The target is a DUF3211 domain-containing protein from Thermofilum sp.

Target sequence: MQNFRLANPEALVDIYRRVAQEAAPAKNVSRGGADLRKLDEAGSNLELVITYVYKPGRFAKEKTVVAVVPVKRAENGVFVGEVGATVIRVLSMKKGNLEEEWSGSLEEAKAQLPEVVGAFEADMEALTKTLSKRS

Starting minibinder sequence: MNSYTKELGNGLTVFIWFRPKDDSDGVLAYIFAKRKGSKSLYPVASIPFPDPDDKEAVEELIERYREKIEEAVQ

Co-folded model of the target and the binder:
């Protein structure tokens, strides 16, 4: 699993959105949005938050899948996206509110949500390639 | 409170999901939005938030992010 690297994390969401727009369709998976969250005031610990909509069958209830990718400033000042440390959260609507149904590591999610994890891994590979070309 | 839902009237719905913070007071508020008739939730912001049971503060948070909410669903 490859990490991505970039000097300017403020561009990350826009670059991701282009990658997602050009991505091949994934079965039972729709791509949602993305945001970059700042975890500390220094801006050294960030998270890339990505959503997918997962509907595994015609009669299955639709779920929102949130992938949270740590993005941390390294000693050299470059930000590193730690793709292997991604946390997957599954949210569903209950009584009109979002509730967490399940959460786990990327490896745990691969067993439970293979189609979503497959789309996520492809998107992260494309993001890594795009960011490598721009540096 | 674990989550909050609000219809904005302009065809948008806002969802806030509150998550405990590790070893600190308060929660993390994850703000999502969708369009009426769409199933896609878009992340808008994630912010530390002191009290998810303070509904006036939650409403103020939503208003603070209204422009970003509208941008996120486009």
């Amino acid at each position: 699993m490859q990490n991505f690297r970039l000097a300017n994390p403020e561009a990350l969401v826009d670059i991701y959105r282009r990658v997602a727009q050009e991505a091949a369709p994934a079965k039972n998976v729709s791509r949602g949005g993305a945001d970059l969250r700042k975890l500390d005031e220094a801006g050294s610990n960030l998270e890339l938050v990505i959503t997918y909509v997962y509907k595994p069958g015609r009669f299955a209830k639709e779920k929102t899948v949130v992938a949270v990718v740590p993005v941390k400033r390294a000693e050299n000042g470059v930000f590193v996206g730690e793709v292997g440390a991604t946390v997957i959260r599954v949210l569903s609507m209950k009584k009109g509110n979002l509730e967490e149904e399940w959460s786990g590591s990327l490896e745990e999610a691969k067993a439970q949500l293979p189609e979503v994890v497959g789309a996520f891994e492809a998107d992260m590979e494309a993001l890594t390639k795009t960011l490598s070309k721009r540096s | 409170m674990n989550s909050y839902t609000k219809e904005l009237g302009n065809g948008l719905t806002v969802f806030i999901w509150f998550r405990p913070k590790d070893d600190s007071d308060g929660v993390l508020a994850y703000i999502f939005a969708k369009r009426k008739g769409s199933k896609s939730l878009y992340p808008v912001a994630s912010i530390p938030f002191p009290d998810p049971d303070d509904k006036e503060a939650v409403e103020e948070l939503i208003e603070r992010y209204r422009e970003k909410i509208e941008e996120a669903v486009q």

Every structure and binding outcome here is a prediction, with no experimental measurement behind it.

Are F15Y, W17R, L28I and Y30R together expected to increase the binder's affinity for the target? No, a decrease is expected. These substitutions lie on the binder's second and third strands, and two replace aromatic rings with positive charges. Neither this candidate nor the starting design docks convincingly, so contacts cannot explain the result. The start remains the running best.

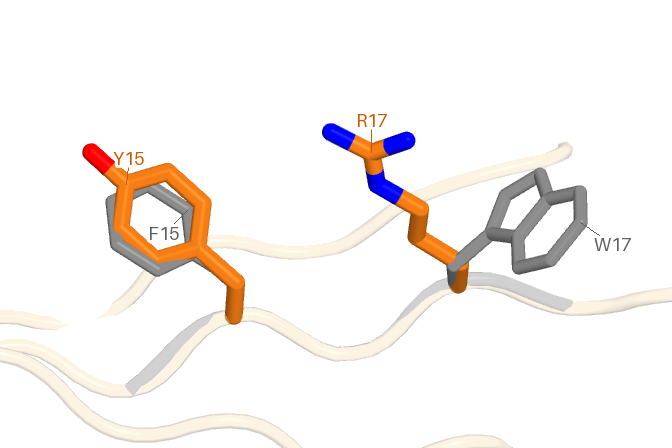
W17R and F15Y, with the old binder overlaid on the new pose, old side chains in gray and new in orange; target residues, otherwise blue, are too distant to appear. Only one of the repeated predictions is pictured each time, with dashes for its possible hydrogen bonds; the text counts only contacts that most of the models share.

Would L28M, A45I and K68R help or hurt the predicted interaction? Hurt. Two alter nonpolar side chains on the binder's third and fourth strands, and the other keeps a positive charge on its helix. Again no reliable complex emerges to suggest a reason.

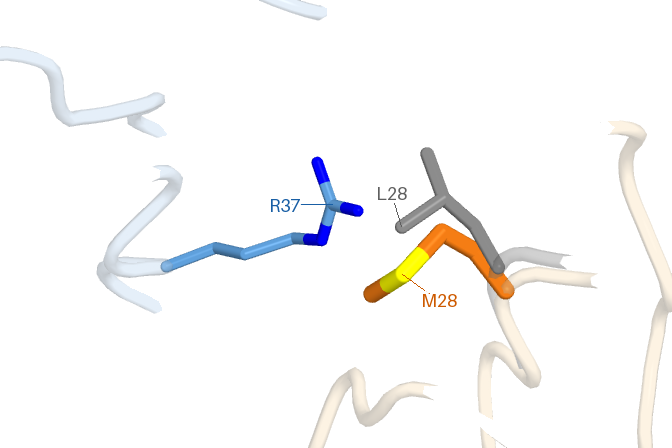
L28M beside the target's Arg37.

Could you tell me whether F15Y with S40T tends to improve or spoil predicted binding? It tends to improve it, and this candidate becomes the running best. The binder now finds a defined position. Its Tyr15 rests against the target's Met93 and Leu98, greasy partners that suit an aromatic ring, while Thr40, in a loop, meets the target's Gly32 and Val53. Neither substitution can take sole credit, and F15Y has already appeared in a poorer combination.

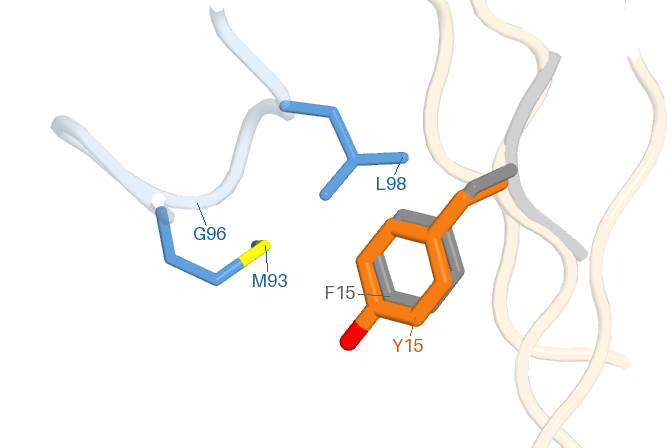
F15Y with the target's Met93, Gly96 and Leu98.

Briefly, what do R19E, K34R and P43F do to modelled binding? They improve it greatly, and all are carried forward. On the binder's second strand, Arg19 sat beside the target's like-charged Arg89; Glu19 turns that likely repulsion into a salt bridge. On the fourth strand, Phe43 covers the same target patch as proline did: Gly33, Ala34, Asp35, Val49 and Thr51. It also forms a backbone hydrogen bond with the target's Gly32, plausibly helped by the amide hydrogen that proline lacks.

The binder's Arg34 only grazes the target's Met93. Elsewhere, its Trp17 gains the target's Leu98 and its Tyr30 gains Arg37 and Val49, while its Ser3 and Phe32 give up some contact. The changes at 19 and 43 look most relevant, though neither is isolated.

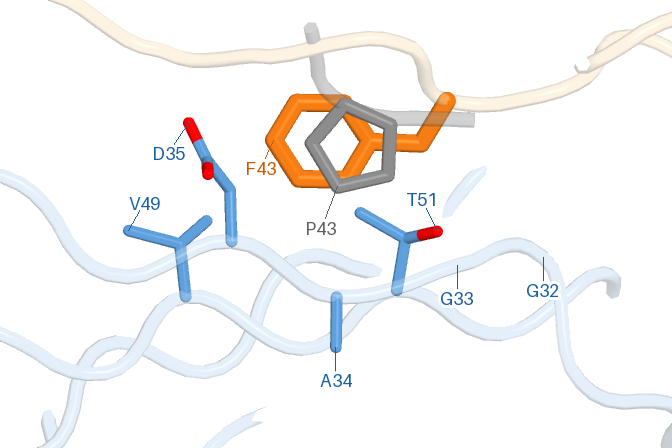
P43F with the target's Gly32, Gly33, Ala34, Asp35, Val49 and Thr51.

What impact do E19R, L28F and F32Y have on predicted binding strength? It falls sharply. The binder's Arg19 finds a salt bridge with the target's Glu47, but loses the one with Arg89 and sits near the positive charges of both Arg37 and Arg89. On the third strand, Phe28 adds contact with the target's Leu39, and Tyr32 hydrogen-bonds to Thr51 while losing Leu91. The charge reversal is the likeliest cause, and the new contacts do not make up the loss.

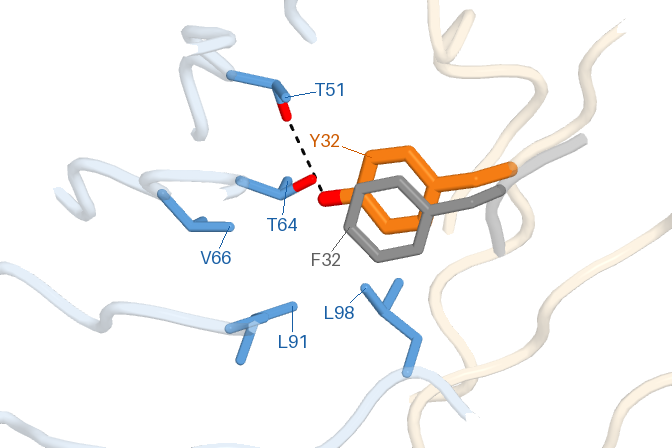
F32Y among the target's Thr51, Thr64, Val66, Leu91 and Leu98.

Are S3L, Y15W and L41F expected to raise affinity? No, a large drop is expected, and the binder no longer docks reliably. In the running best, its Tyr15 and loop residue Leu41 both lean on the target's Leu98, which Ser3 on the first strand brushes. Enlarging all three may crowd this shared spot.

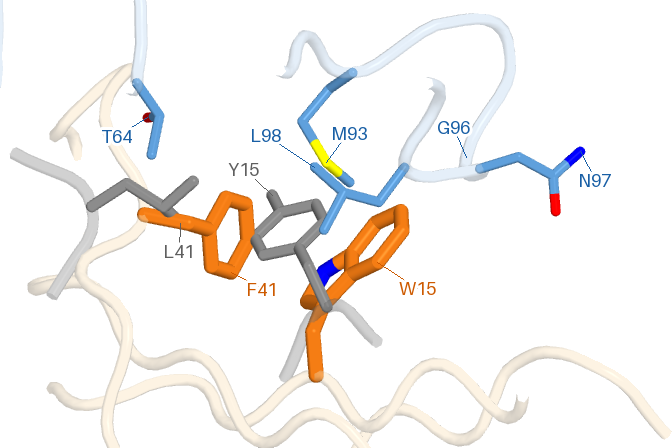
Y15W and L41F near the target's Thr64, Met93, Asn97 and Leu98.

Would Y15R and P48I help or hurt in the model? Hurt badly, leaving no convincing complex. Arginine brings a charge to where the binder's Tyr15 lay on the target's nonpolar Met93 and Leu98, a probable mismatch. The binder's Pro48 only skimmed the target's Lys38, though replacing it could also alter the fourth strand's shape.

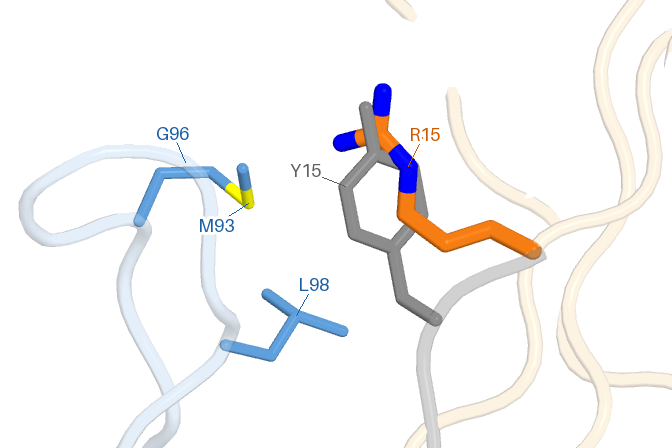
Y15R near the target's Met93, Gly96 and Leu98.

Do Y15F, R34Y and L41F tend to improve or spoil predicted binding? They spoil it severely, and the docking becomes uncertain. Phenylalanine at binder position 15 keeps the ring that met the target's Met93 and Leu98, so the missing hydroxyl may matter. However, Phe41 could be too bulky beside the target's Leu98, and Tyr34 removes a charge near Met93, so the cause stays open.

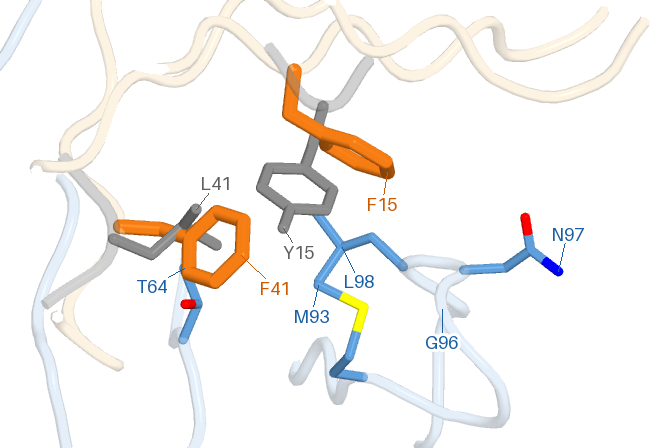
L41F and Y15F near the target's Thr64, Met93, Asn97 and Leu98.

In short, W17N with R34L and predicted binding? Greatly impaired, with no dependable docking. The binder's Trp17 spread from the second strand across the target's Arg89, Leu91, Leu98 and Glu100. A small polar asparagine probably cannot cover that surface. The binder's Arg34 had little direct contact to lose.

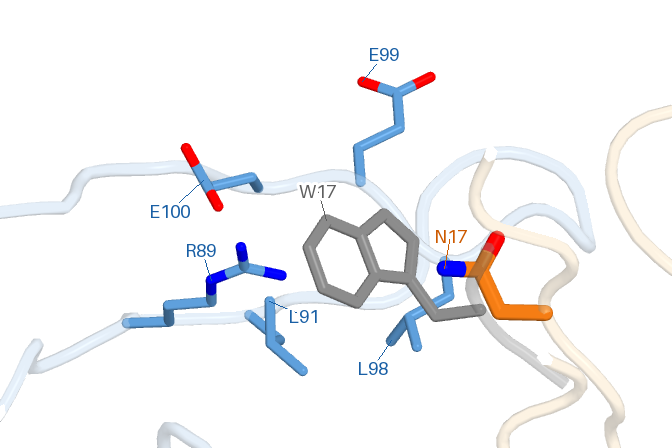
W17N near the target's Arg89, Leu91, Leu98 and Glu100.

How do R34Y, Y42R and F43S affect computed binding strength? It decreases greatly. The binder's Ser43 keeps the backbone hydrogen bond to the target's Gly32 and still touches Gly33, but loses Ala34, Asp35, Val49 and Thr51. Its Arg42 gains a hydrogen bond to the backbone of the target's Arg31, while Tyr34 makes no lasting contact. This suggests that the side chain at 43 matters beyond the backbone pairing.

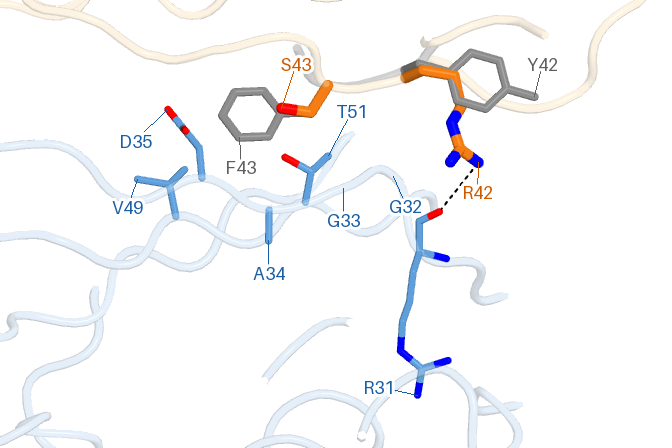
F43S and Y42R with the target's Arg31 to Asp35, Val49 and Thr51.

Is higher affinity expected from Y15I, Y30F, K39H and A45V? No, much lower affinity is expected, without a trustworthy complex. The binder's Tyr30 lay on the target's Arg37, Val49 and Val66 and hydrogen-bonded to Arg37, which a phenylalanine side chain cannot do. Ile15 also removes the ring facing the target's Met93 and Leu98. These seem likelier causes than the substitutions at 39 and 45, where contact was marginal.

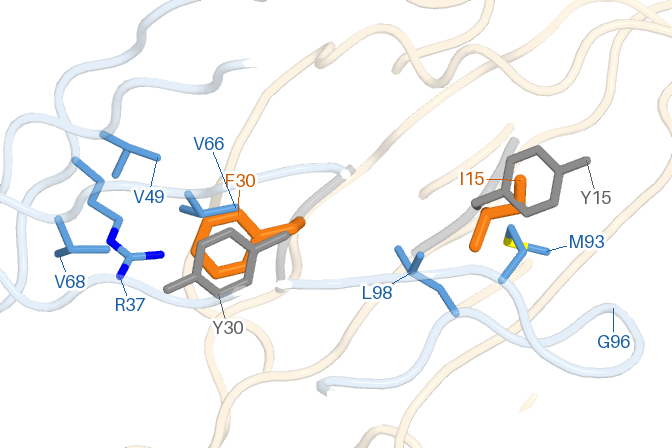
Y30F and Y15I near the target's Arg37, Val49, Val66, Met93 and Leu98.

Would W17H and L28S help or hurt the modelled interaction? Hurt considerably, and the binder has no clear placement. His17 offers a smaller, more polar ring to the target's Leu91 and Leu98, while Ser28 shortens a side chain that rested on the target's Arg37. Both probably give up useful nonpolar surface.

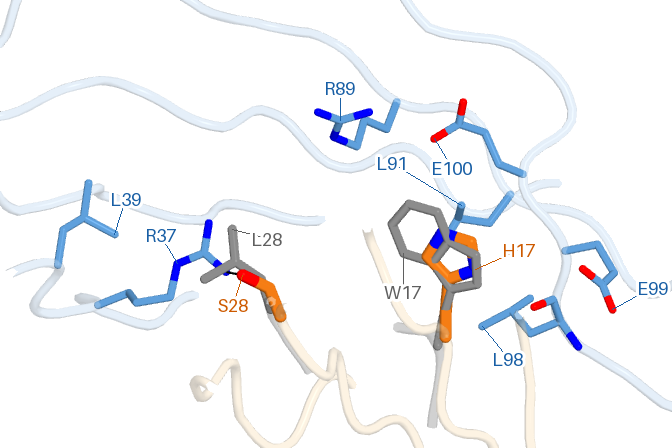
W17H and L28S near the target's Arg37, Leu39, Arg89, Leu91, Leu98 and Glu100.

Can you say whether Y15N, W17P, L41P and F43I improve or spoil predicted binding? They spoil it badly, although the binder still docks. Asn15 hydrogen-bonds to the backbone of the target's Gly96 but loses Met93. Pro17 loses the target's Arg89 and Glu100, Pro41 shifts from Leu98 to Val53 and Thr64, and Ile43 loses Asp35 and Val49. Removing these aromatic rings plausibly thins the interface, and proline may also strain the second strand.

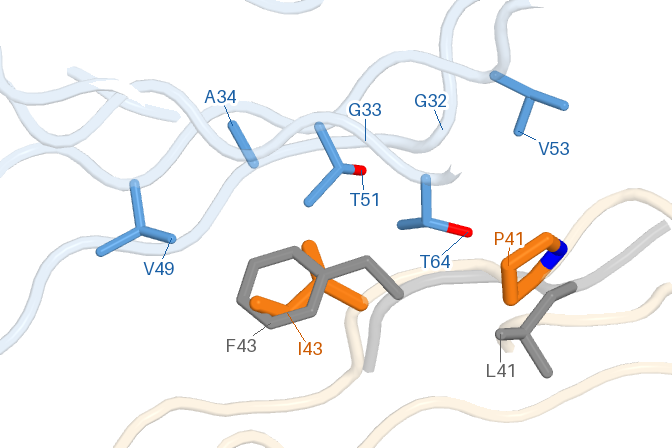
F43I and L41P with the target's Gly32 to Ala34, Val49, Thr51, Val53 and Thr64.

Briefly, E19D, Y30F and F43H and computed binding? Strongly impaired, with no reliable complex. The binder's Asp19 keeps its negative charge but may be too short to reach the target's Arg89. Phe30 lacks the hydroxyl for the target's Arg37, and His43 brings a more polar ring to Ala34 and Val49. Even conservative substitutions can add up to a large predicted loss.

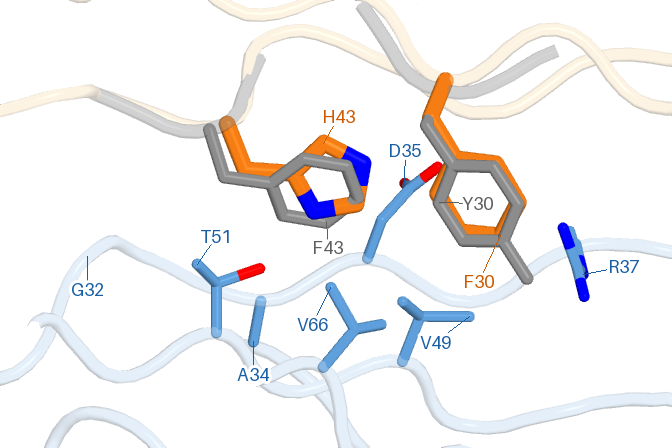
F43H and Y30F near the target's Ala34, Asp35, Arg37, Val49, Thr51 and Val66.

What is the impact of W17F, K21R, I47L and V58I on predicted binding strength? It increases, and this candidate becomes the running best. The binder's Phe17 keeps the target's Leu91 and Glu100 while letting go of Arg89 and Leu98, so a smaller ring appears sufficient if it is nonpolar. In a loop, Arg21 hydrogen-bonds to the backbone of the target's Leu39, where lysine made no stable contact. Leu47 just brushes the target's Arg37, and Ile58 on the helix has no lasting partner. The new hydrogen bond may help, but the credit cannot be divided.

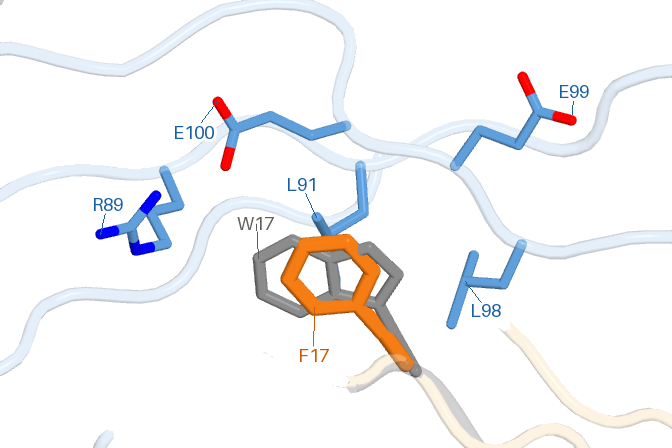
W17F with the target's Arg89, Leu91, Leu98 and Glu100.

Are T5L and E19Y expected to increase affinity? No, a steep decrease is expected. On the binder's first strand, Thr5 hydrogen-bonded to the target's Asn97 and the backbone of Gly96, whereas leucine only grazes them. Tyr19 lies against the target's Arg89 and Glu100 but cannot form the salt bridge. The binder's Tyr30 gains a hydrogen bond to Arg89, apparently too little to replace the lost polar pairings.

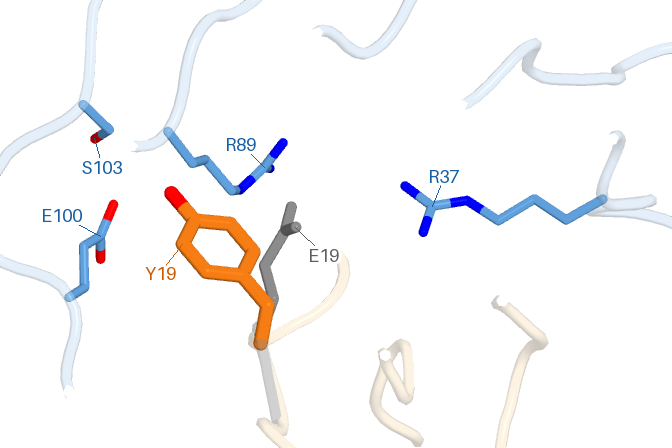
E19Y with the target's Arg37, Arg89, Glu100 and Ser103.

Would F43W, A45R and L47V help or hurt predicted binding? Hurt greatly, and the docking is no longer credible. All lie on the binder's fourth strand. Tryptophan may be too large for the patch that Phe43 covers, around the target's Ala34, Val49 and Thr51. The binder's Ala45 and Leu47 had only faint contact with the target's Asp35 and Arg37, though their replacements may contribute.

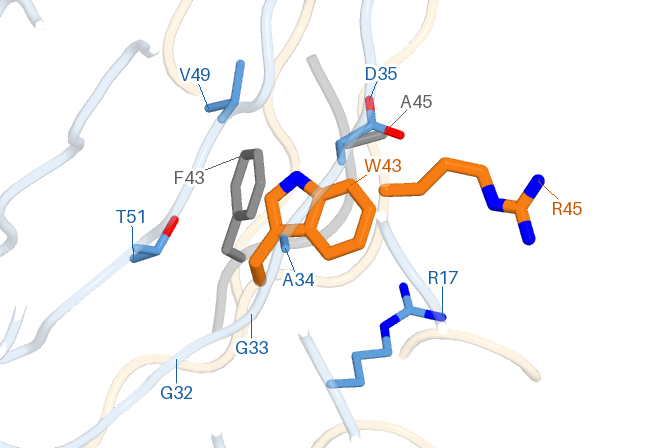
F43W and A45R near the target's Arg17, Gly32 to Asp35, Val49 and Thr51.

Do S38E, A45K and K55E tend to improve or spoil modelled binding? They seem to do neither, so the running best stands. The binder's Lys45 forms a salt bridge with the target's Asp35, which alanine scarcely reached, while Glu38 in a loop and Glu55 on the helix find no steady partner. The binder's Thr40 also gains a hydrogen bond to the target's Glu62, and its Leu41 reaches Met93. The added contacts do not explain why the outcome stays level.

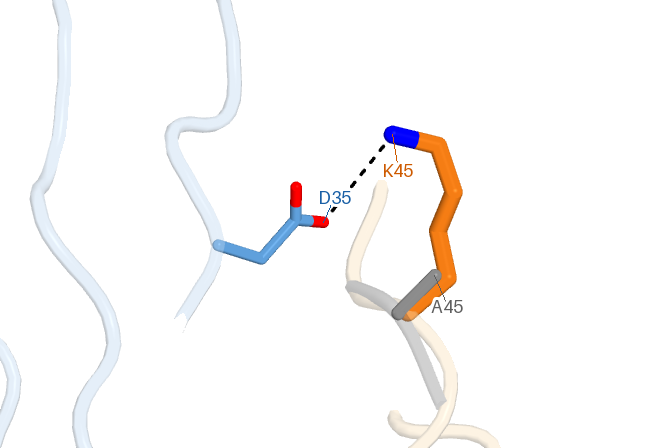
A45K with the target's Asp35.

The best design overall carries F15Y, W17F, R19E, K21R, K34R, S40T, P43F, I47L and V58I. It has a confidently modelled interface and is predicted to bind far better than the start.

Final sequence: MNSYTKELGNGLTVYIFFEPRDDSDGVLAYIFARRKGSKTLYFVASLPFPDPDDKEAIEELIERYREKIEEAVQ

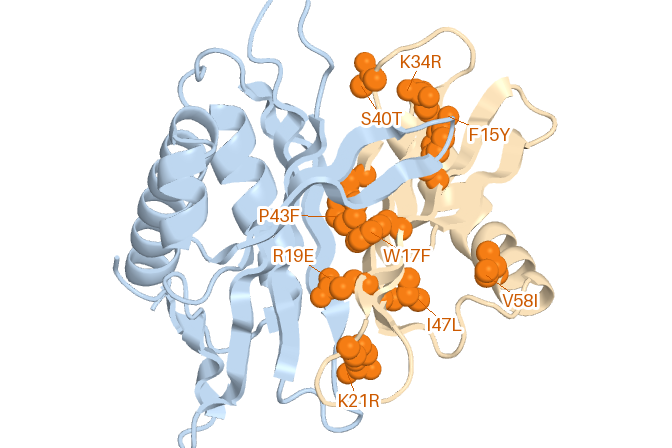
The final complex, with the target in pale blue, the binder in pale orange and side chains that differ from the start as orange spheres.

For this target, the predictions favor a binder sheet that covers exposed strands with aromatic and aliphatic side chains. On the binder, they favor Tyr15 against the target's Met93 and Leu98, Phe17 against Leu91, Phe32 against Thr51, Thr64, Leu91 and Leu98, and Phe43 over Gly33 to Asp35, Val49 and Thr51. Leucines at binder positions 28 and 41 rest on the target's Arg37 and Leu98, respectively.

Around this packing, the favored polar links join the binder's Glu19 to the target's Arg89, Tyr30 to Arg37, Ser46 to Asp35 and Arg37, Thr5 to Gly96 and Asn97, and Arg21 to the backbone of Leu39.

The predictions disfavor a positive charge at binder position 19, small or strongly polar replacements at 15, 17 and 43, loss of the Tyr30 hydroxyl, and larger rings at 15, 41 and 43. Because substitutions always came in groups, each of these preferences is an inference.